# Side-chain substitutions in a nanobody against RaiA

The starting design is a 115-residue nanobody aimed at the ribosome-associated translation inhibitor RaiA from Ignavibacteriota, where it sits on a largely helical, acidic patch. All structures and binding outcomes here are computed, and none has been measured.

Target sequence: MIINVTARHFKAWPELHELVVDAANGFLKYNESITRTDIVLSEENDKFIEFTVHVNSHTFHGEATGADFDKALHGASDKIVAQLRKLKEKMTNHKGKDVPEFLG

Starting nanobody: QVQLVESGGALVQPGGSLRLSCAASGFISDVKALRWYRQAPGKEREWVAGMVVSSGKPSYEDSVKGRFTISRDDARNTVYLQMNSLKPEDTAVYYCNVYSRESYWGQGTQVTVSS

Predicted complex (target, then binder):
Amino acid sequence: MIINVTARHFKAWPELHELVVDAANGFLKYNESITRTDIVLSEENDKFIEFTVHVNSHTFHGEATGADFDKALHGASDKIVAQLRKLKEKMTNHKGKDVPEFLG
Amino acid sequence: QVQLVESGGALVQPGGSLRLSCAASGFISDVKALRWYRQAPGKEREWVAGMVVSSGKPSYEDSVKGRFTISRDDARNTVYLQMNSLKPEDTAVYYCNVYSRESYWGQGTQVTVSS
């Protein structure tokens, strides 16, 4: 997998850089076919992390802000993991999804 | 309850050395990173050194490279910062930080480098 890290208008310190790369490598547990993950970091207001994950013909986006990069990382990572899980579910057929279940 | 307690801060002359310790008084599962931060008077807290647990490799802020060494003793639940060739600009309160699902902070230890 190719991993690109871009820090906008600041220099990411080495540990932050390594930590976000580690998180991206962790996405492979949910899909072995990931080819590239692009990572954008910003701290202009709150701390911000965005993942763009490329899997064959799919592209998944997950981003979050927080008071520190630890919170932003946790939030952004969870959003990617949720999307990767949904892709996995689509591959295993879904019962009754075409039938409306609720009025309102 | 997890508490992090830093120790080893002191007044030293320029060129001197100190070793800071950070002991954890509890269990933290799934530790991802171990770090040292510092805060000088009137400045924001800044990252100084860290170690991402998965790689085990240390990293350092540019101004402390070659002078500071982060290390750990898993058997004692302790993180260290060896500080050599200390300069007046290293004067600060030093905080240890442990990141897992959330960040845990110590209360800090004062390092003063002055003639």
């Amino acid at each position: 997998m190719i991993i690109n890290v871009t820090a906008r208008h600041f220099k990411a310190w080495p540990e932050l850089h390594e930590l976000v790369v580690d998180a991206a490598n962790g996405f492979l547990k949910y899909n072995e076919s990931i080819t590239r993950t692009d990572i954008v970091l910003s701290e202009e207001n709150d701390k911000f992390i965005e993942f763009t994950v490329h899997v064959n013909s799919h592209t998944f986006h997950g981003e979050a802000t927080g008071a520190d990069f630890d919170k932003a990382l946790h939030g952004a990572s969870d959003k990617i993991v949720a999307q990767l899980r949904k892709l996995k579910e689509k591959m295993t057929n879904h019962k009754g999804k075409d039938v409306p279940e609720f009025l309102g | 309850q997890v508490q992090l307690v830093e120790s080893g801060g002191a007044l030293v002359q320029p060129g001197g050395s100190l070793r800071l310790s950070c002991a954890a008084s509890g269990f933290i599962s799934d530790v991802k990173a171990l770090r040292w931060y510092r805060q000088a008077p009137g400045k924001e807290r800044e990252w100084v050194a860290g170690m991402v647990v998965s790689s085990g490799k240390p990293s350092y802020e540019d101004s402390v490279k070659g002078r500071f060494t982060i290390s750990r003793d898993d058997a004692r639940n302790t993180v260290y910062l060896q500080m050599n060739s200390l300069k007046p600009e290293d004067t600060a309160v030093y905080y240890c930080n442990v990141y897992s699902r959330e960040s845990y902070w110590g209360q800090g230890t004062q390092v003063t480098v002055s003639s």

Numbering runs sequentially along each chain. The binder's Arg35, in CDR1, forms salt bridges with target Glu15 and Asp70, while framework Trp47 lies against target Trp13 and Glu15. In CDR2, Val52 rests on the target's Glu18 and Leu19, and Ser54 and Ser55 hydrogen-bond to its Asp22 and Glu18, respectively. CDR3 places Tyr99 against target Leu19 and Asp70, and Ser103 hydrogen-bonds to that same aspartate.

Each trial makes one substitution in the binder and is compared with the working design, meaning the best so far.

## Trial 1: Arg35His

When introduced into this binder, Arg35His is predicted to impair binding severely. Arginine bridges target Glu15 and Asp70, whereas the histidine variant has no reliable pose. Shorter and mostly uncharged, histidine probably cannot satisfy both carboxylates, so Arg35 stays.

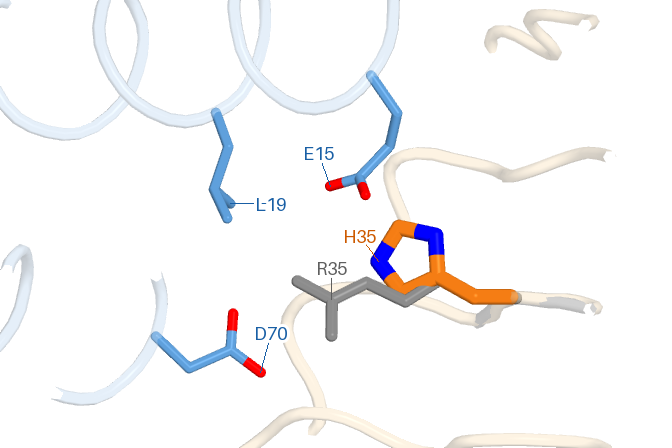
Arg35His laid onto the earlier pose, with the old side chain gray, the new one orange, and target Glu15, Leu19 and Asp70 blue. Each close-up shows one of several predicted models, with close polar atoms joined by dashes; the text follows the consensus of the predictions, so the two can differ.

## Trial 2: Val52Thr

If I had to sum up the prediction for Val52Thr in a word, it'd be neutral. Threonine keeps valine's contacts with target Glu18 and Leu19, reaches Glu15 and hydrogen-bonds to Glu18. The new bond may only repay the cost of taking a hydroxyl out of water. Val52 stays.

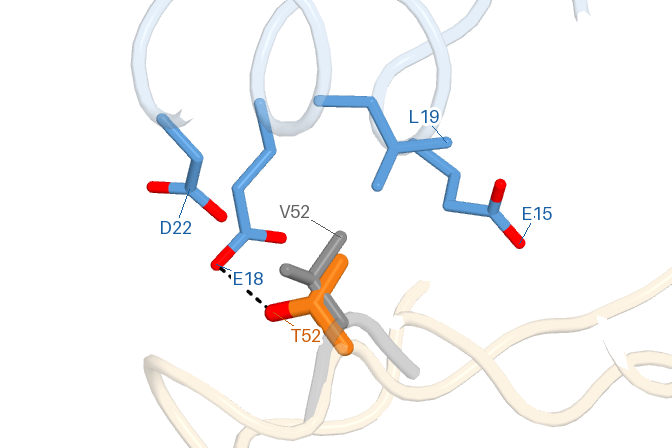
Val52Thr with target Glu15, Glu18, Leu19 and Asp22.

## Trial 3: Val52Ile

After Val52Ile, the binder is predicted to bind about as before. Isoleucine still covers target Glu18 and Leu19 and extends to Asp22. There seems to be room for another carbon but little reward for it, and valine is kept.

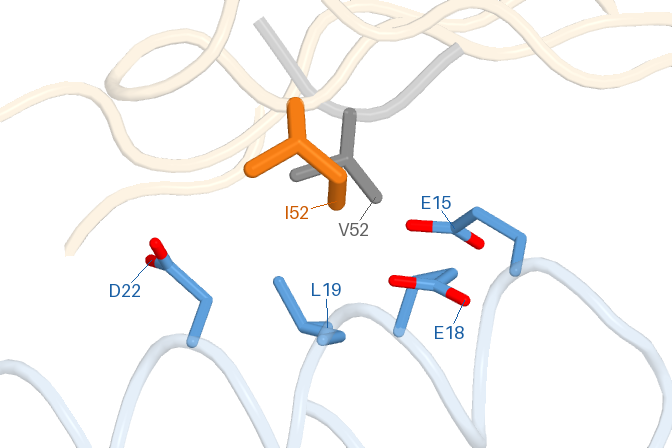
Val52Ile with target Glu15, Glu18, Leu19 and Asp22.

## Trial 4: Ala33Val

Ala33Val weakens predicted binding. This CDR1 alanine only grazes target Glu15, and with valine the complex cannot be modelled confidently. A light contact need not mean spare room, and I suspect the branched side chain crowds the interface. Alanine remains.

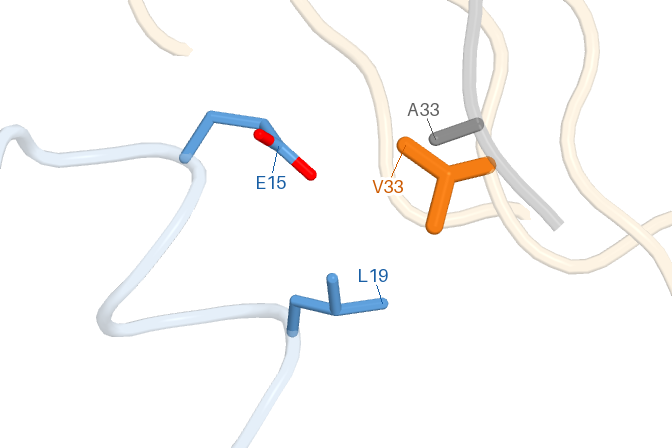
Ala33Val near target Glu15 and Leu19.

## Trial 5: Tyr99Ile

In this binder, Tyr99Ile is expected to impair binding badly. Tyrosine lies against target Leu19 and Asp70, while isoleucine yields no dependable pose. Its branching close to the backbone may suit this part of CDR3 poorly. The substitution is dropped.

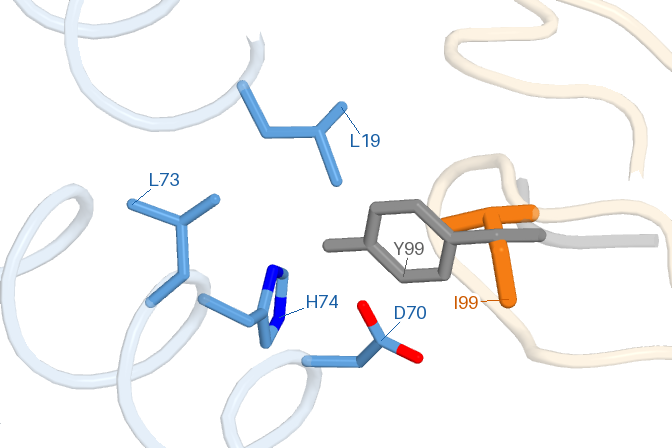
Tyr99Ile with target Leu19, Asp70, Leu73 and His74.

## Trial 6: Val52His

In a word, the prediction for Val52His is worse. Valine's fit against target Glu18 and Leu19 gives way to an uncertain pose. Since threonine and isoleucine are tolerated, the site probably suits a compact, branched side chain better than a ring. Val52 is retained.

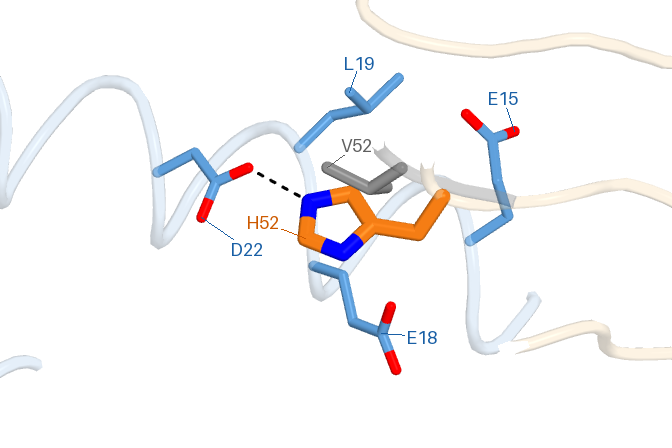
Val52His with target Glu15, Glu18, Leu19 and Asp22.

## Trial 7: Gly50Ala

After Gly50Ala, computed binding is about unchanged. The added methyl turns this CDR2 residue's faint contact with target Glu15 into proper packing. It evidently fits but offers little, so the working design keeps glycine.

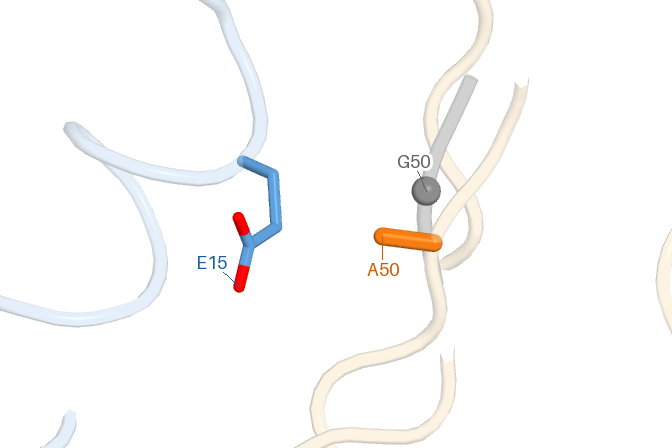
Gly50Ala beside target Glu15.

## Trial 8: Gly50Arg

Gly50Arg sharply weakens predicted binding. Glycine just brushes target Glu15, and arginine leaves no trustworthy pose. A positive charge looks attractive beside a glutamate, but such a long side chain probably has nowhere to go. It is not adopted.

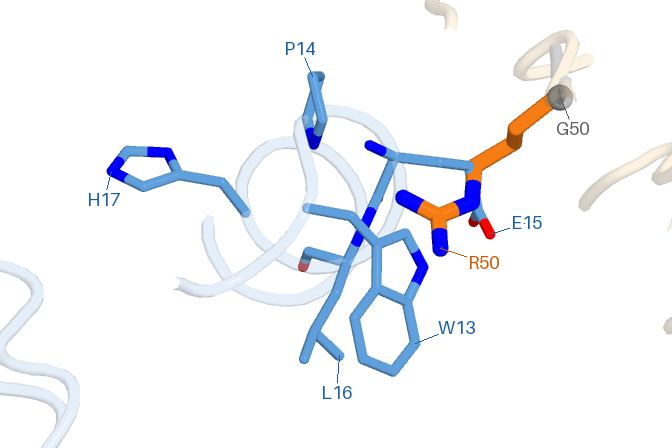
Gly50Arg laid onto the earlier pose, with target Trp13, Pro14, Glu15, Leu16 and His17.

## Trial 9: Ser54His

When introduced into this binder, Ser54His improves predicted binding. Histidine preserves serine's hydrogen bond to target Asp22 and also lays its ring against that residue. Getting both interactions from one side chain plausibly explains the gain. His54 enters the working design.

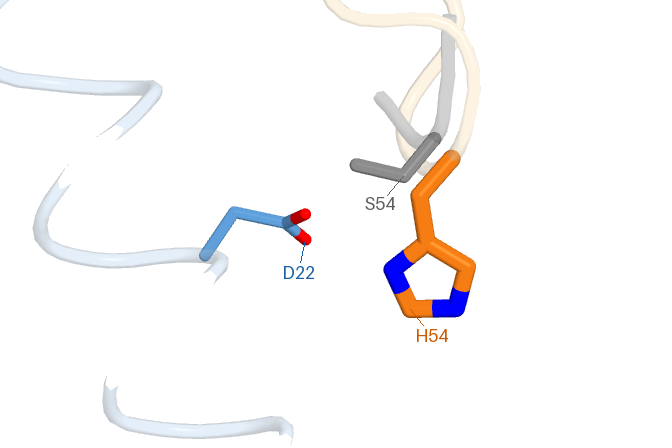
Ser54His beside target Asp22.

## Trial 10: Asn97Asp

If I had to sum up the prediction for Asn97Asp, it'd be much worse. This CDR3 asparagine sits just within reach of target Asp70, and the aspartate variant cannot be placed with confidence. The two side chains are nearly the same shape, so charge repulsion is the likely cause. Asn97 stays.

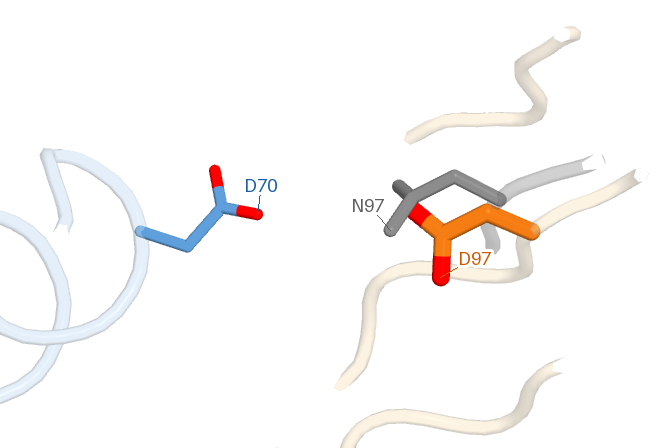
Asn97Asp near target Asp70.

## Trial 11: His54Tyr

After His54Tyr, the binder is expected to bind more loosely. Tyrosine still packs against target Asp22 but loses the hydrogen bond. Elsewhere, binder Trp47 gives up contact with target Pro14, while Trp47, Ser55 and Arg101 gain polar contacts with target Glu15, Glu18 and Asp78, respectively. These apparently fail to compensate, and histidine is kept.

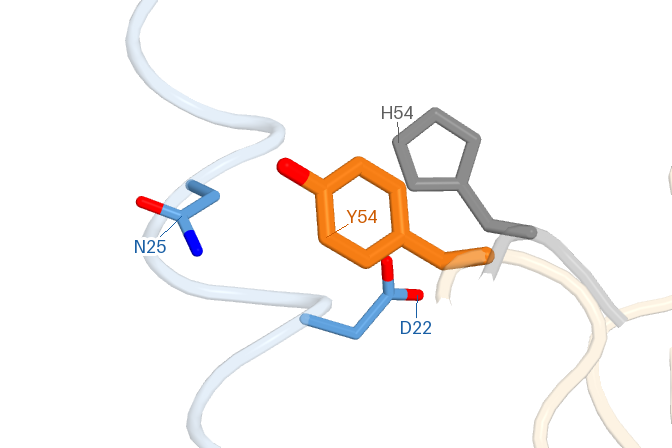
His54Tyr with target Asp22 and Asn25.

## Trial 12: Gly50Leu

Gly50Leu weakens computed binding. Leucine reaches target Glu15 and Leu19, far beyond glycine's light touch, but the pose shifts. Binder Tyr37 gains a hydrogen bond to target Glu15, and Tyr99 one to the backbone of target His74. However, Trp47 comes off target Trp13, and Val52 off target Glu18 and Leu19. The bulk seems to displace established packing, so Gly50 remains.

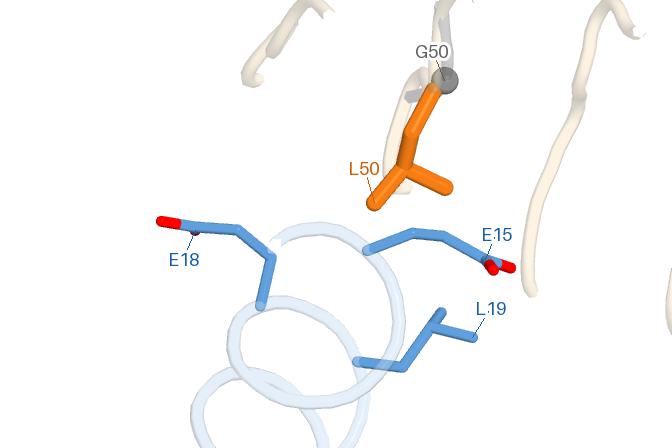
Gly50Leu with target Glu15, Glu18 and Leu19, the old binder laid onto the new pose.

## Trial 13: Ala33Leu

Placed in this binder, Ala33Leu is predicted to impair binding greatly. Alanine now skims target Glu15 and Leu19, and leucine gives no convincing pose. Together with the valine result, this suggests a space too tight for larger side chains. Ala33 stays.

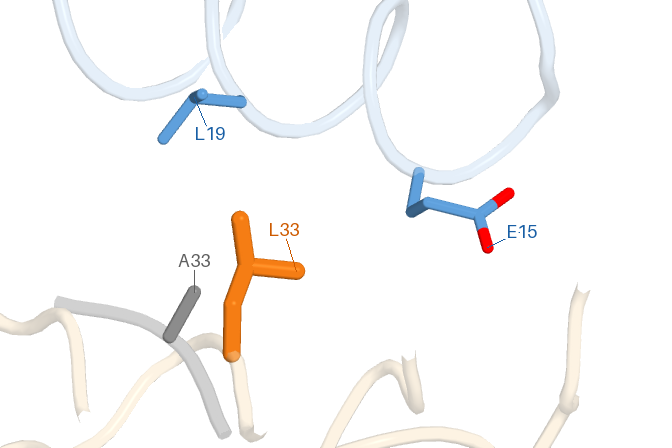
Ala33Leu near target Glu15 and Leu19.

## Trial 14: Ser103Thr

My one-word summary of the prediction for Ser103Thr is better. Both residues hydrogen-bond to target Asp70. Elsewhere, binder Ser55 regains its bond to target Glu18, and Arg101 loses its packing on target His74. The contacts don't clearly explain the gain, though threonine's branching may steady the loop. Thr103 is carried forward.

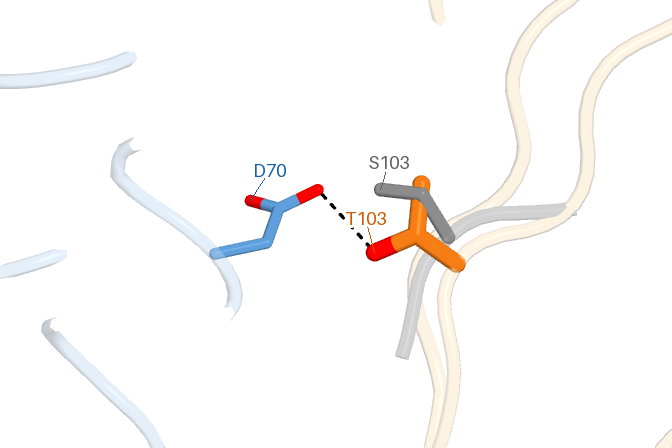
Ser103Thr beside target Asp70.

## Trial 15: Ser55Thr

After Ser55Thr, the modelled binder holds on about as well as before. Threonine loses the hydrogen bond to target Glu18 and only grazes Asp22. Binder Lys57 picks up a salt bridge to Glu18, while Ser59 contacts target Pro14 and hydrogen-bonds to the Glu15 backbone. The changes appear to cancel, and serine is kept.

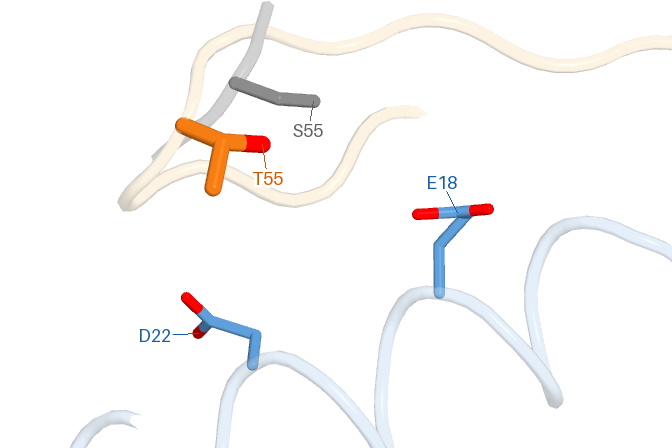
Ser55Thr with target Glu18 and Asp22.

## Trial 16: Arg101Lys

Arg101Lys has essentially no effect on predicted binding. Either CDR3 side chain makes only marginal contact with target His74, though binder Ser59 gains contact with target Pro14. Swapping one positive residue for another at the periphery seems to matter little. Arg101 remains.

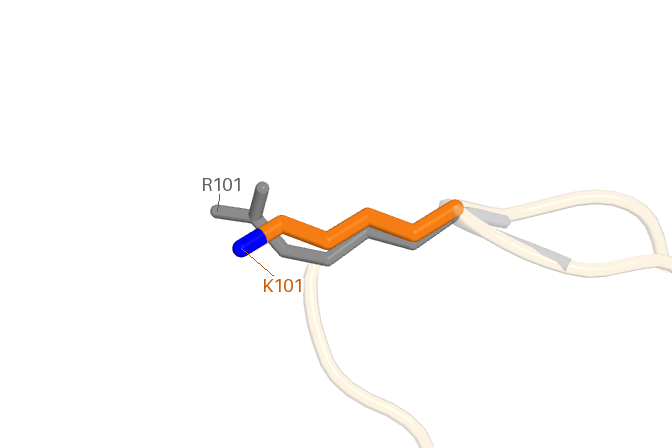
Arg101Lys, with no target residue close enough to be drawn.

## Trial 17: Arg35Ile

When introduced into this binder, Arg35Ile drastically impairs predicted binding. Isoleucine cannot form arginine's salt bridges to target Glu15 and Asp70, and no reliable pose emerges. As with histidine, the likely problem is the loss of a long, positive side chain. Arg35 is retained.

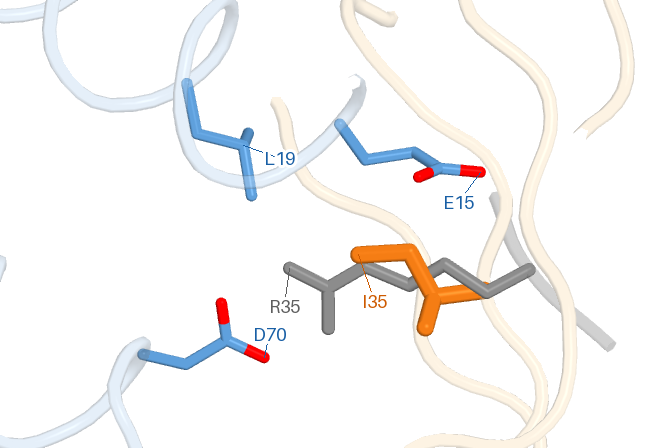
Arg35Ile with target Glu15, Leu19 and Asp70.

## Trial 18: His54Ala

Summed up in a word, the computed outcome of His54Ala is worse. Alanine loses both the hydrogen bond and the packing against target Asp22. Serine supplies only the bond and tyrosine only the packing, so histidine's advantage seems to lie in combining them. His54 stays.

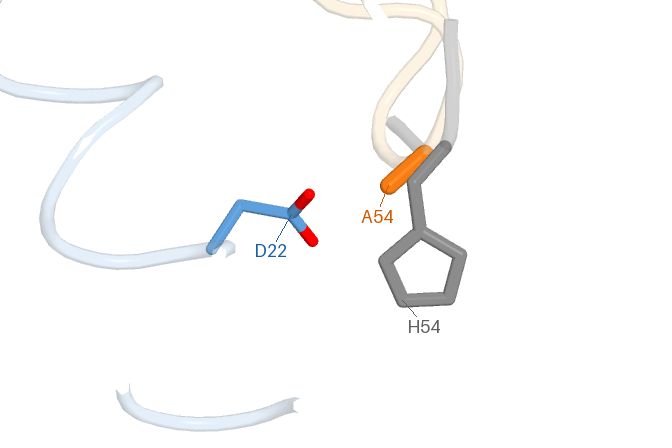
His54Ala beside target Asp22.

## Trial 19: Tyr99Gly

After Tyr99Gly, the binder is predicted to bind much more tightly. Tyrosine's packing against target Leu19 and Asp70 shrinks to a faint touch on Asp70. Meanwhile, binder Ala33 settles onto target Leu19, Arg101 packs against target His74, and Lys57 salt-bridges target Glu18 as Ser55 lets go of it.

I infer that removing the side chain, or freeing the backbone, lets the surrounding residues seat better. That also fits the result with isoleucine, which remains bulky and restricts the backbone. Gly99 joins the working design.

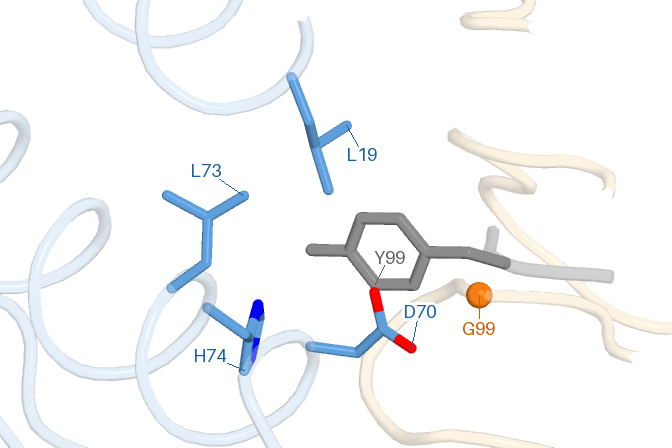
Tyr99Gly with target Leu19, Asp70, Leu73 and His74.

## The final design

The best design overall carries Ser54His, Ser103Thr and Tyr99Gly. It is predicted to bind far better than the starting nanobody, and its interface is modelled with confidence.

Final sequence: QVQLVESGGALVQPGGSLRLSCAASGFISDVKALRWYRQAPGKEREWVAGMVVHSGKPSYEDSVKGRFTISRDDARNTVYLQMNSLKPEDTAVYYCNVGSRETYWGQGTQVTVSS

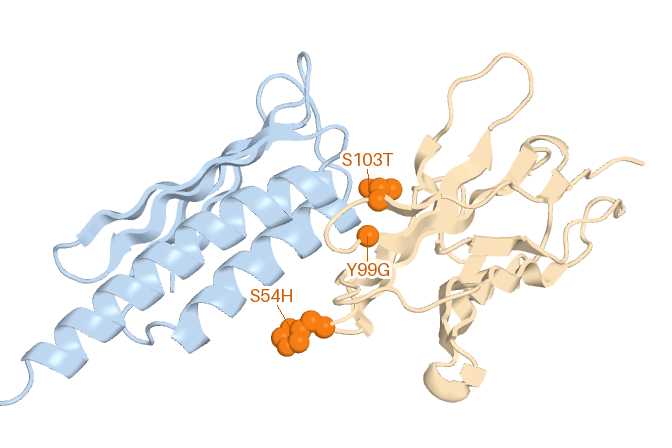
The whole final complex, with the target pale blue, the binder pale orange and the side chains that differ from the start as orange spheres.

## What this target wants from a binder

The predictions favor hydrogen-bond donors and positive charge placed precisely on the target's acidic residues. Binder Arg35 bridges Glu15 and Asp70, His54 both bonds to and packs against Asp22, and Thr103 bonds to Asp70 and, in the final model, Asp68. Binder Lys57 pairs with target Glu18 and Ser59 bonds to the Glu15 backbone, although neither is varied here.

For packing, binder Trp47, also untested, covers target Trp13, Pro14 and Glu15. Position 52 suits valine, threonine or isoleucine over target Glu18 and Leu19. Small residues are favored nearby: alanine at 33, glycine or alanine at 50, and glycine at 99. Binder positions 55 and 101 tolerate the conservative swaps tried.

The predictions argue against replacing Arg35, adding bulk at 33, going beyond alanine at 50, and putting histidine at 52 or isoleucine at 99. They also disfavor a negative charge at binder position 97, beside target Asp70. A residue that touches the target is not necessarily helping, so judge each side chain by how the whole interface sits around it.